User: I'm looking at a strand surface on a SPOR domain-containing protein from Moorena. It is oily in the middle, edged with positive charge, and covered by a three-helix minibinder. The sequence shown may be only one domain of the protein.
Target: MSYSQRLYPWALIRLLPKMQRMVVRRFRNRSDAEGHLQALKRLMPDEKFIIIFDLPDPMEGESTDDESTDEES
Starting binder: SPNVKFWANVLAQHAKRGEVEPVRAIYEVIIESGDKDAYKIGLKAIKRALRYLKNKKDPATRKVYKLLKKYREELKKLLQ

Folding the sequences together gives this model.
């Protein structure tokens, strides 16, 4: 996770095989990312692009507390 | 795998925002991987999102809620 992720949390992502990804560009605002996404879809209609909100995980989260719901029976 | 955790967390985050398109696209990434760890971690993230969305009333979140219930059952089957 880089310094630029904190300043530009909206990431335009090109999806790659095997759950890989390429960050095309980061943006401060979603609307700027949307504009760029539309241009890329026109230029490369066979490629998969998405916009995500991608911030560094400051705490990793305490996931054990969140995962206690599977034992219903 | 750090890629699995990344995608699962982003899926849940977008689901909480009621954003169907990213949720669907990321679920496809998880499913196409064929990776049971991806299924397991994705299922956990989906369950978290379902808990958050359970009482949300707006149409976008209700649409995502229904989609996630479908995905939850699909992943449960893949993990049996």
């Amino acid at each position: 996770m880089s310094y630029s992720q904190r300043l530009y949390p909206w990431a335009l992502i090109r999806l790659l095989p095997k759950m890989q990804r390429m960050v095309v560009r980061r943006f401060r605002n979603r609307s700027d990312a949307e504009g760029h996404l539309q241009a890329l879809k026109r230029l490369m209609p066979d490629e998969k692009f998405i916009i995500i909100f991608d911030l560094p995980d400051p705490m990793e989260g305490e996931s054990t507390d969140d995962e206690s719901t599977d034992e219903e029976s | 795998s750090p890629n699995v955790k990344f995608w699962a967390n982003v899926l849940a985050q977008h689901a909480k925002r009621g954003e169907v398109e990213p949720v669907r696209a990321i679920y496809e990434v998880i499913i196409e991987s064929g990776d049971k760890d991806a299924y397991k971690i994705g299922l956990k993230a989906i369950k978290r999102a379902l808990r958050y969305l359970k009482n949300k009333k707006d149409p976008a979140t209700r649409k995502v809620y229904k989609l996630l219930k479908k995905y939850r059952e699909e992943l449960k089957k893949l993990l049996q």
What does the binder touch at the outset?

Expert: The target offers Ile13, Leu15, Met19, Ile50 and Ile52 as the greasy centre, with Arg21, Arg30, Lys41 and Lys48 around it. The binder's helix 1 does most of the work: Phe6 lies against the target's Arg21 and Ile52, Trp7 against Leu15, Met19, Arg21 and Ile50, and Val10 against Ile52. Binder Glu19, in the loop after helix 1, pairs with target Arg30. Bear in mind that every structure and every binding outcome we discuss is computed, not measured at the bench.

User: Start with helix 2. What happens with alanine 25 to leucine?

Expert: Predicted affinity is essentially unchanged, so the starting sequence remains the working design. Ala25 only grazes the target's Ile50, while Leu25 makes a proper hydrophobic contact with it. Binder Arg17 also picks up target Phe53, but Phe6 loses Asp54. The extra oily contact probably adds little on its own here.

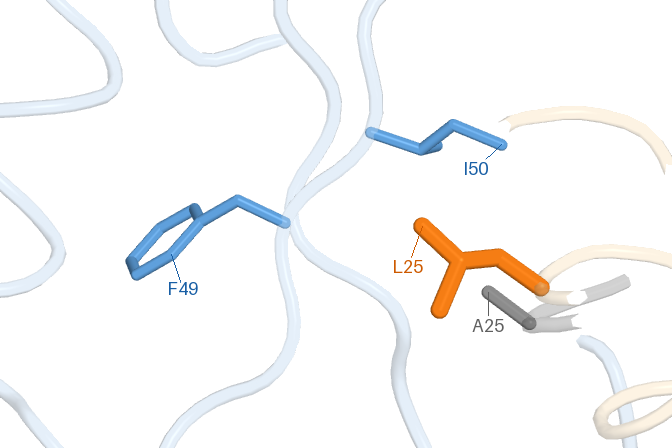
Close-up of alanine 25 to leucine, with the old side chain in gray, the new one in orange and target residues Phe49 and Ile50 in blue. Here and below, any dashes link polar atoms that lie close in one sampled model; the discussion ignores those that don't recur across predictions.

User: Next, two mutations together in helix 1: valine 10 to isoleucine and histidine 14 to tryptophan.

Expert: This design comes out behind in the prediction and is dropped. Val10 and His14 both rest on target Ile52, and the His14 side chain also hydrogen-bonds to the backbone of Phe53. Neither replacement can be placed reliably in the model. Added bulk may be hard to seat here, but the pair doesn't show which mutation is responsible.

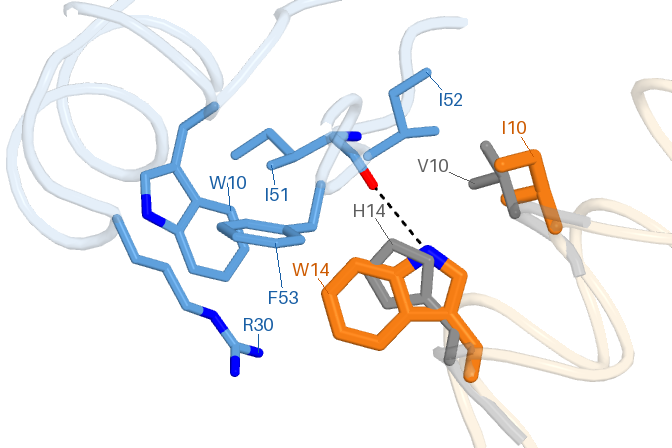
Close-up of valine 10 to isoleucine and histidine 14 to tryptophan, near target residues Ile51, Ile52 and Phe53.

User: And alanine 38 to leucine, at helix 3?

Expert: Predicted binding is weaker, and the working design stays put. Ala38 sits against target Met19, whereas the position of Leu38 is uncertain in the model. A plausible reading is that the small side chain suits this spot and a larger one crowds it.

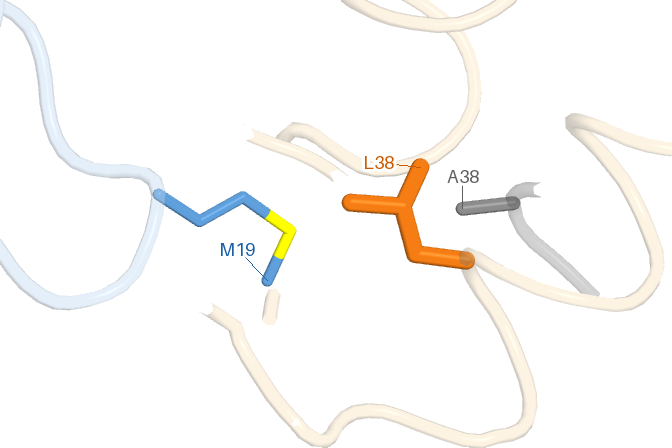
Close-up of alanine 38 to leucine, beside target residue Met19.

User: Now the middle of helix 1: tryptophan 7 to tyrosine.

Expert: A large predicted gain, and this becomes the working design. Trp7 covers target Leu15, Met19, Arg21 and Ile50, and its side chain hydrogen-bonds to the backbone of Met19. Tyr7 keeps only Leu15 and Met19, and its hydrogen bond moves to the backbone of Gln20. The binder shifts as well: Val10 gains Ile50, Ala25 reaches Lys48, and His14 now bonds to the backbone of Ile51 instead of Phe53. Perhaps the smaller aromatic lets the whole binder settle better, since the count of residues touched by position 7 itself goes down.

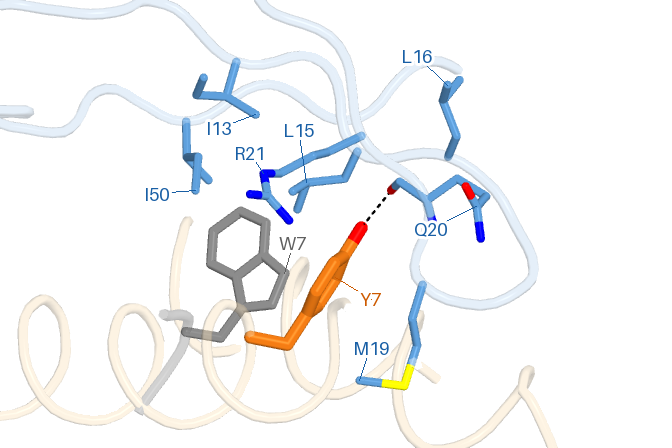
Close-up of tryptophan 7 to tyrosine, with target residues Leu15, Met19, Gln20, Arg21 and Ile50 among those drawn.

User: Does the hydroxyl matter? Try tyrosine 7 to phenylalanine.

Expert: Predicted affinity decreases sharply, so Tyr7 is kept. Phe7 still covers target Leu15 and Met19 and even adds Gln20 and Arg21, but it has no hydroxyl and the hydrogen bond to Gln20's backbone disappears. Val10 also loses Ile50, and Val29 loses Lys48. That polar bond is the likeliest missing piece, as the ring itself remains well packed.

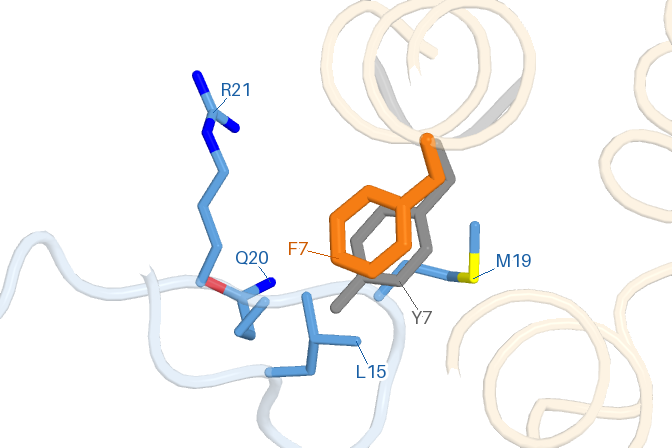
Close-up of tyrosine 7 to phenylalanine, the old binder laid onto the new pose, with target residues Leu15, Met19, Gln20 and Arg21.

User: Further along helix 1, how about glutamine 13 to arginine?

Expert: It comes out behind in the prediction, and the mutation is not carried forward. Gln13 has no steady partner on the target, and Arg13 does little more than brush Phe53 while the binder shifts. The new charge finds no clear acidic partner, though the contacts don't really account for the loss.

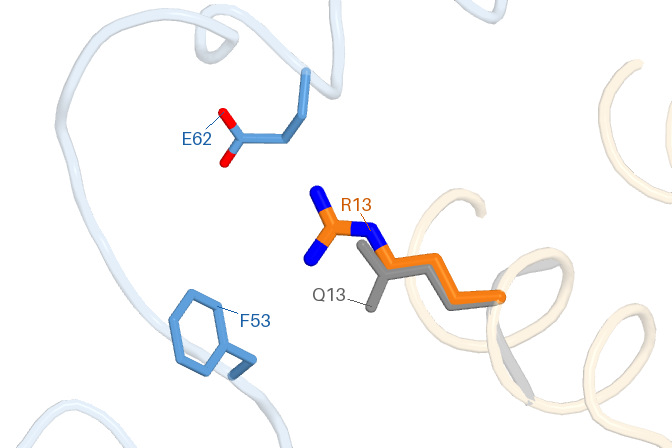
Close-up of glutamine 13 to arginine, the old binder laid onto the new pose, with target residues Phe53 and Glu62.

User: Then lysine 16 to phenylalanine, near the end of the same helix.

Expert: Here there is a large predicted loss, and Lys16 stays. Lys16 makes no lasting contact with the target, and Phe16 has no dependable position in the model. Swapping a charged side chain for a greasy one without a clear pocket may be unfavorable, but the contacts can't confirm that.

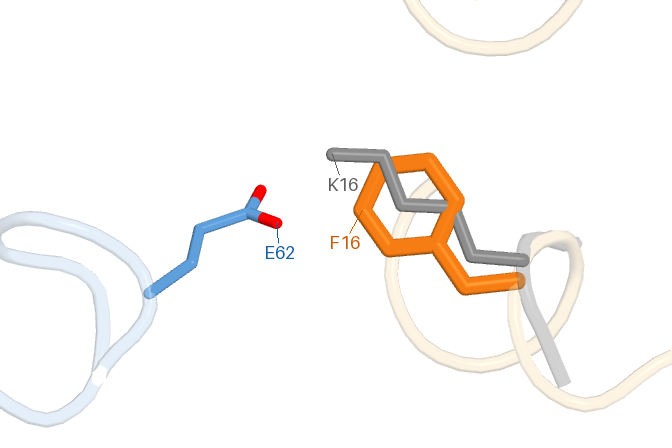
Close-up of lysine 16 to phenylalanine, the variant laid onto the earlier design's pose, with target residue Glu62.

User: Over to helix 3: glycine 42 to alanine.

Expert: Predicted binding is stronger, and this design is carried forward. Neither Gly42 nor Ala42 touches the target, so no interface contact explains the gain. Alanine generally favors a helix more than glycine does, so a steadier binder is a reasonable guess.

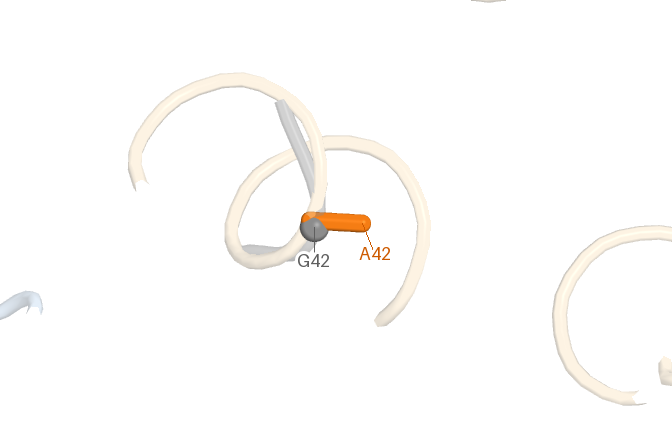
Close-up of glycine 42 to alanine, the old binder laid onto the new pose, with no target residue close enough to be drawn.

User: What about valine 10 to leucine together with alanine 45 to leucine, in helices 1 and 3?

Expert: Predicted affinity drops by a wide margin, and both mutations are discarded. Val10 rests on target Ile50 and Ile52, while Leu10 keeps only Ile50. Position 45 is away from the target before and after. Elsewhere, His14 loses its bond to the backbone of Ile51 and binder Glu21 loses its salt bridge with Lys41, though Tyr7 gains Gln20 and Asp35 gains Met19. Leucine's different shape may disturb the fit at position 10, but the two mutations can't be separated.

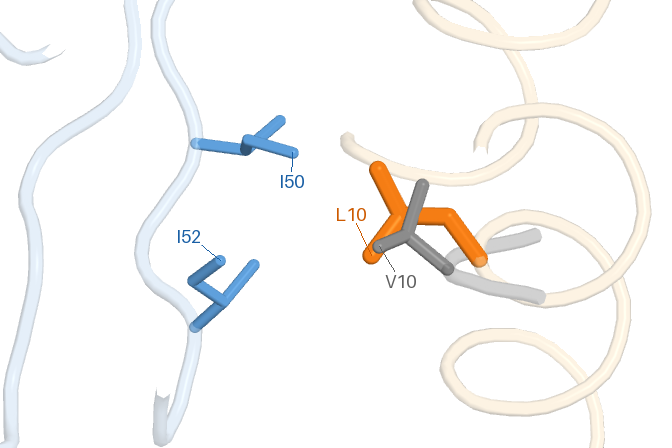
Close-up of valine 10 to leucine, near target residues Ile50 and Ile52.

User: Could phenylalanine 6 to glutamine work in helix 1?

Expert: It falls far behind in the prediction, so Phe6 remains. Phe6 packs against target Arg21 and Ile52, and Gln6 can't be placed with confidence. A polar side chain is probably a poor substitute for an aromatic one next to Ile52.

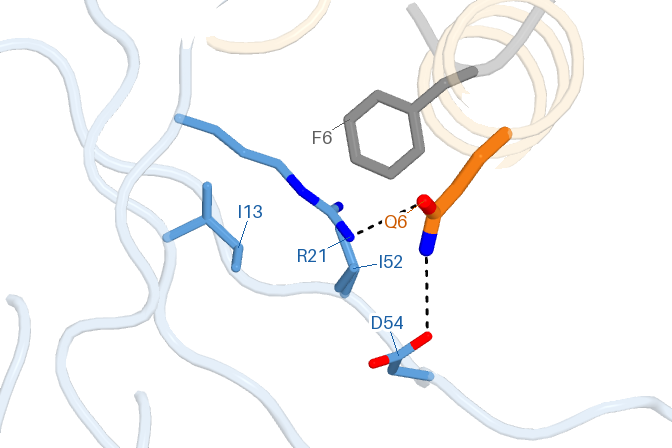
Close-up of phenylalanine 6 to glutamine, with target residues Ile13, Arg21, Ile52 and Asp54.

User: Now the loop, with a mutation that keeps the charge: glutamate 19 to aspartate.

Expert: Even so, a large predicted loss, and the working design is unchanged. Both Glu19 and Asp19 form a salt bridge with target Arg30. But the binder shifts, and Glu21 loses its own salt bridge with Lys41. Aspartate is one carbon shorter, so holding Arg30 may pull the binder out of its better placement.

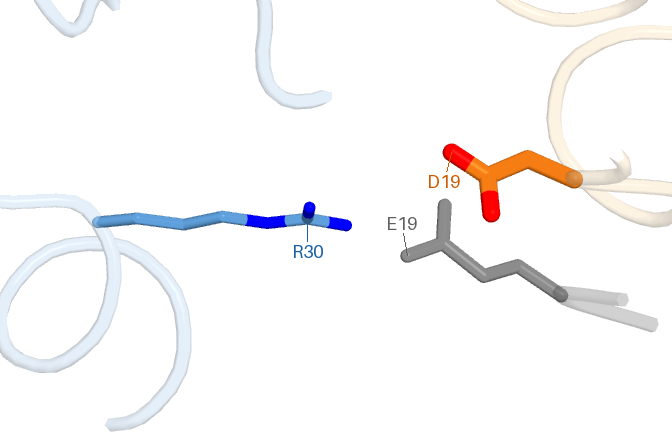
Close-up of glutamate 19 to aspartate, facing target residue Arg30.

User: And glutamate 19 to arginine, paired with glutamate 28 to asparagine in helix 2?

Expert: Predicted binding is much weaker, and neither mutation is kept. Glu19 pairs with target Arg30, and Glu28 both packs against Lys48 and forms a salt bridge with it. Arg19 and Asn28 have no reliable placement. Removing two negative charges opposite positive residues, and adding a positive one, probably hurts, although the share of each mutation is unknown.

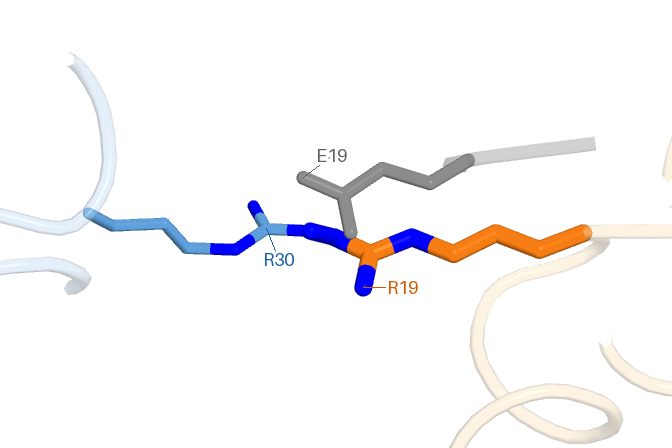
Close-up of glutamate 19 to arginine, facing target residue Arg30.

User: Back to the start of helix 1: lysine 5 to arginine.

Expert: No real change in predicted affinity, so the working design stands. Position 5 has no steady target contact with either side chain, though neighboring Asn3 loses Met19. Both residues are positively charged, which fits the flat result.

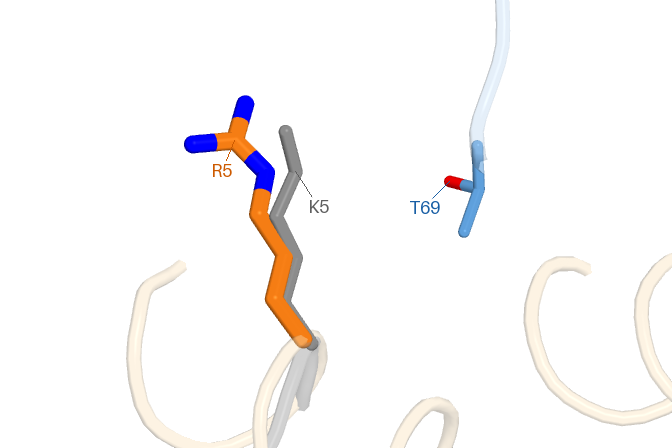
Close-up of lysine 5 to arginine, with target residue Thr69.

User: Return to position 7, with tyrosine 7 to valine.

Expert: Predicted affinity decreases greatly, and Tyr7 stays again. Tyr7 covers target Leu15 and Met19 and hydrogen-bonds to Gln20's backbone, while Val7 has no trustworthy position. Valine lacks both the ring and the hydroxyl, so it can replace neither contribution.

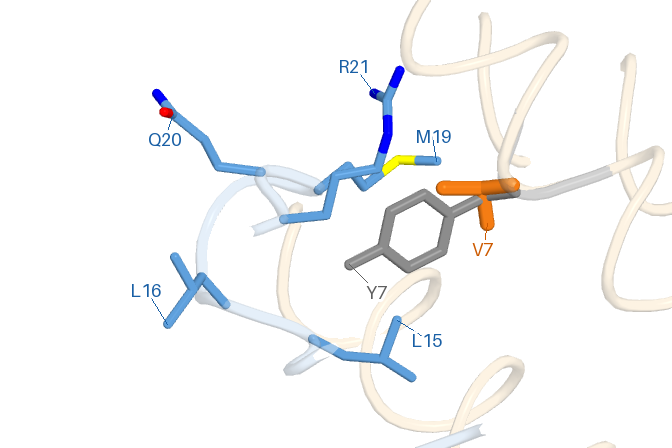
Close-up of tyrosine 7 to valine, the variant laid onto the earlier design's pose, with target residues Leu15, Met19, Gln20 and Arg21 among those drawn.

User: Consider phenylalanine 6 to tryptophan together with alanine 25 to leucine.

Expert: This one comes out ahead in the prediction and becomes the working design. Phe6 touches target Arg21 and Ile52, and Trp6 keeps both while adding Ile13 and Leu15. Leu25 packs on Lys48, as Ala25 did. There are costs: Asn3 loses Met19, Val10 loses Ile50, and Glu28 loses its salt bridge with Lys48. The larger aromatic surface of Trp6 may well matter, but only the pair was modelled in this setting, so the credit is shared.

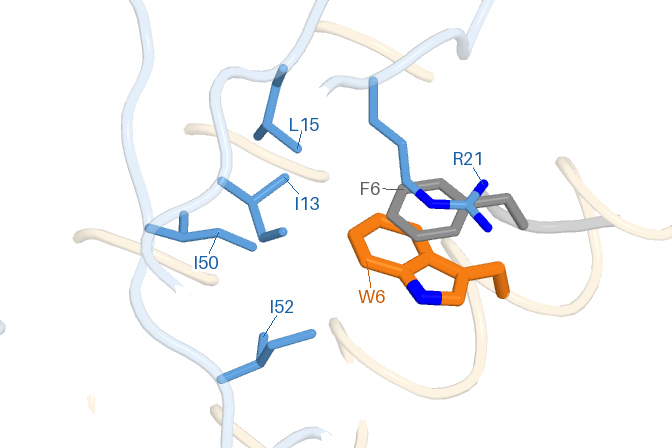
Close-up of phenylalanine 6 to tryptophan, with target residues Ile13, Leu15, Arg21, Ile50 and Ile52.

User: Try lysine 5 to arginine again, now with valine 29 to leucine in helix 2.

Expert: There is a large predicted loss, and both mutations are set aside. Val29 packs on target Leu15, Met19 and Lys48, but Leu29 misses Met19. Ile26 also loses Ile50, and Glu28 loses Lys48. Arginine 5 made no difference in the earlier design, so suspicion falls on Leu29, whose extra size may upset the helix 2 contacts.

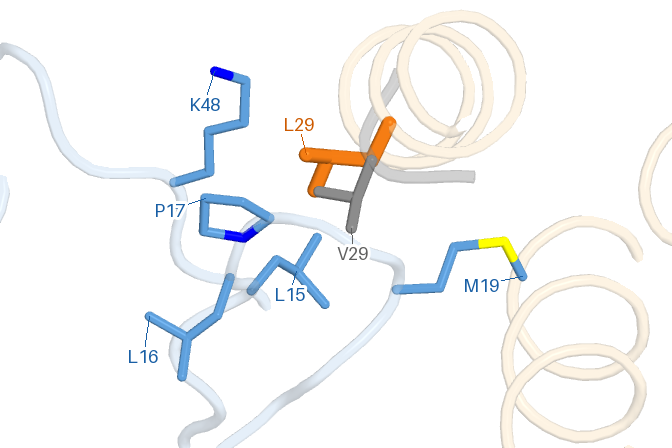
Close-up of valine 29 to leucine, with target residues Leu15, Met19 and Lys48 among those drawn.

User: What of glutamate 32 to tyrosine in helix 2, with arginine 48 to leucine in helix 3?

Expert: Predicted binding is weaker, and the working design holds. Binder Glu32 forms a salt bridge with target Lys48, and Tyr32 has no steady contact. Binder residue 48 touches nothing lasting in either form, and Ile30 loses Met19. The lost charge pairing is a likely factor, but the mutations came together.

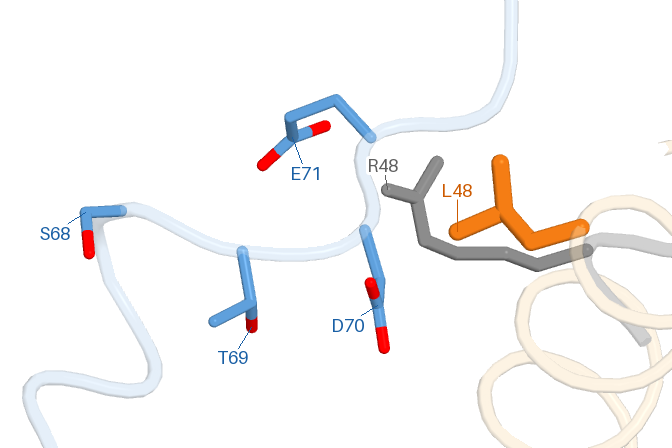
Close-up of arginine 48 to leucine, with target residues Ser68, Thr69, Asp70 and Glu71.

User: And lysine 5 to arginine alone, on this working design?

Expert: Predicted affinity stays level once more, and Lys5 is retained. Neither side chain holds a steady target contact. Because this is the same working design that carried the Leu29 pair, it points to Leu29 as the source of that loss.

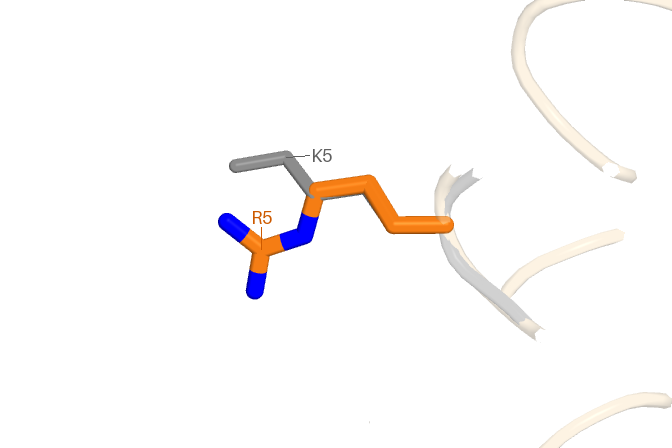
Close-up of lysine 5 to arginine, the old binder laid onto the new pose, with no target residue close enough to be drawn.

User: Which design is best overall, and how does it compare with the start?

Expert: The best is the working design with Trp6, Tyr7, Leu25 and Ala42, and its predicted binding is far stronger than the starting binder's.
Final binder: SPNVKWYANVLAQHAKRGEVEPVRLIYEVIIESGDKDAYKIALKAIKRALRYLKNKKDPATRKVYKLLKKYREELKKLLQ

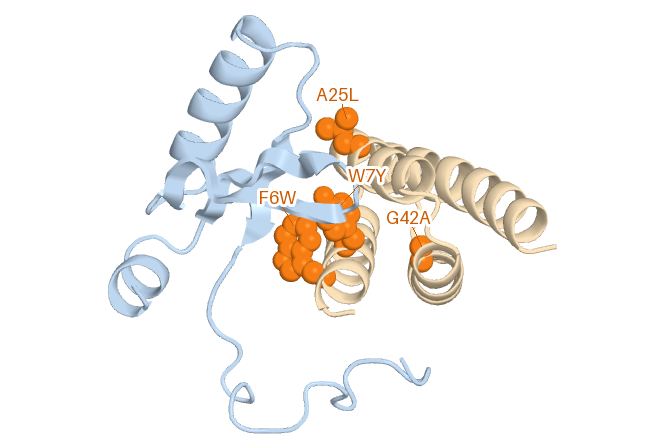
The whole final complex, with the target in pale blue, the binder in pale orange and the side chains that differ from the start as orange spheres.

User: So what does this target want from a binder?

Expert: The predictions favor a helix 1 that brings aromatic side chains to the oily strands. Position 7 is the clearest case: tyrosine, with both a ring and a hydroxyl, is predicted to beat tryptophan, phenylalanine and valine. Position 6 wants a large hydrophobic aromatic. Glutamine is strongly disfavored there, and tryptophan looks promising, though it arrived with Leu25, which was neutral alone in the starting design.

Around that core, modest side chains are favored. Valine 29 looks better than leucine against Leu15 and Met19, and alanine 38 better than leucine beside Met19. Valine 10 is best left alone, with some doubt, since both replacements came with partners.

At the charged rim, keep acids facing the target's positive residues. Glu19 opposite Arg30 is sensitive even to aspartate, so length seems to matter as well as charge. Glu28 and Glu32 near Lys48 also look worth keeping, though neither was changed alone.

Away from the contacts, alanine 42 is favored over glycine, and position 5 accepts lysine or arginine equally. Avoid phenylalanine at position 16 and arginine at position 13, where the predictions are unfavorable even though the contacts give little explanation.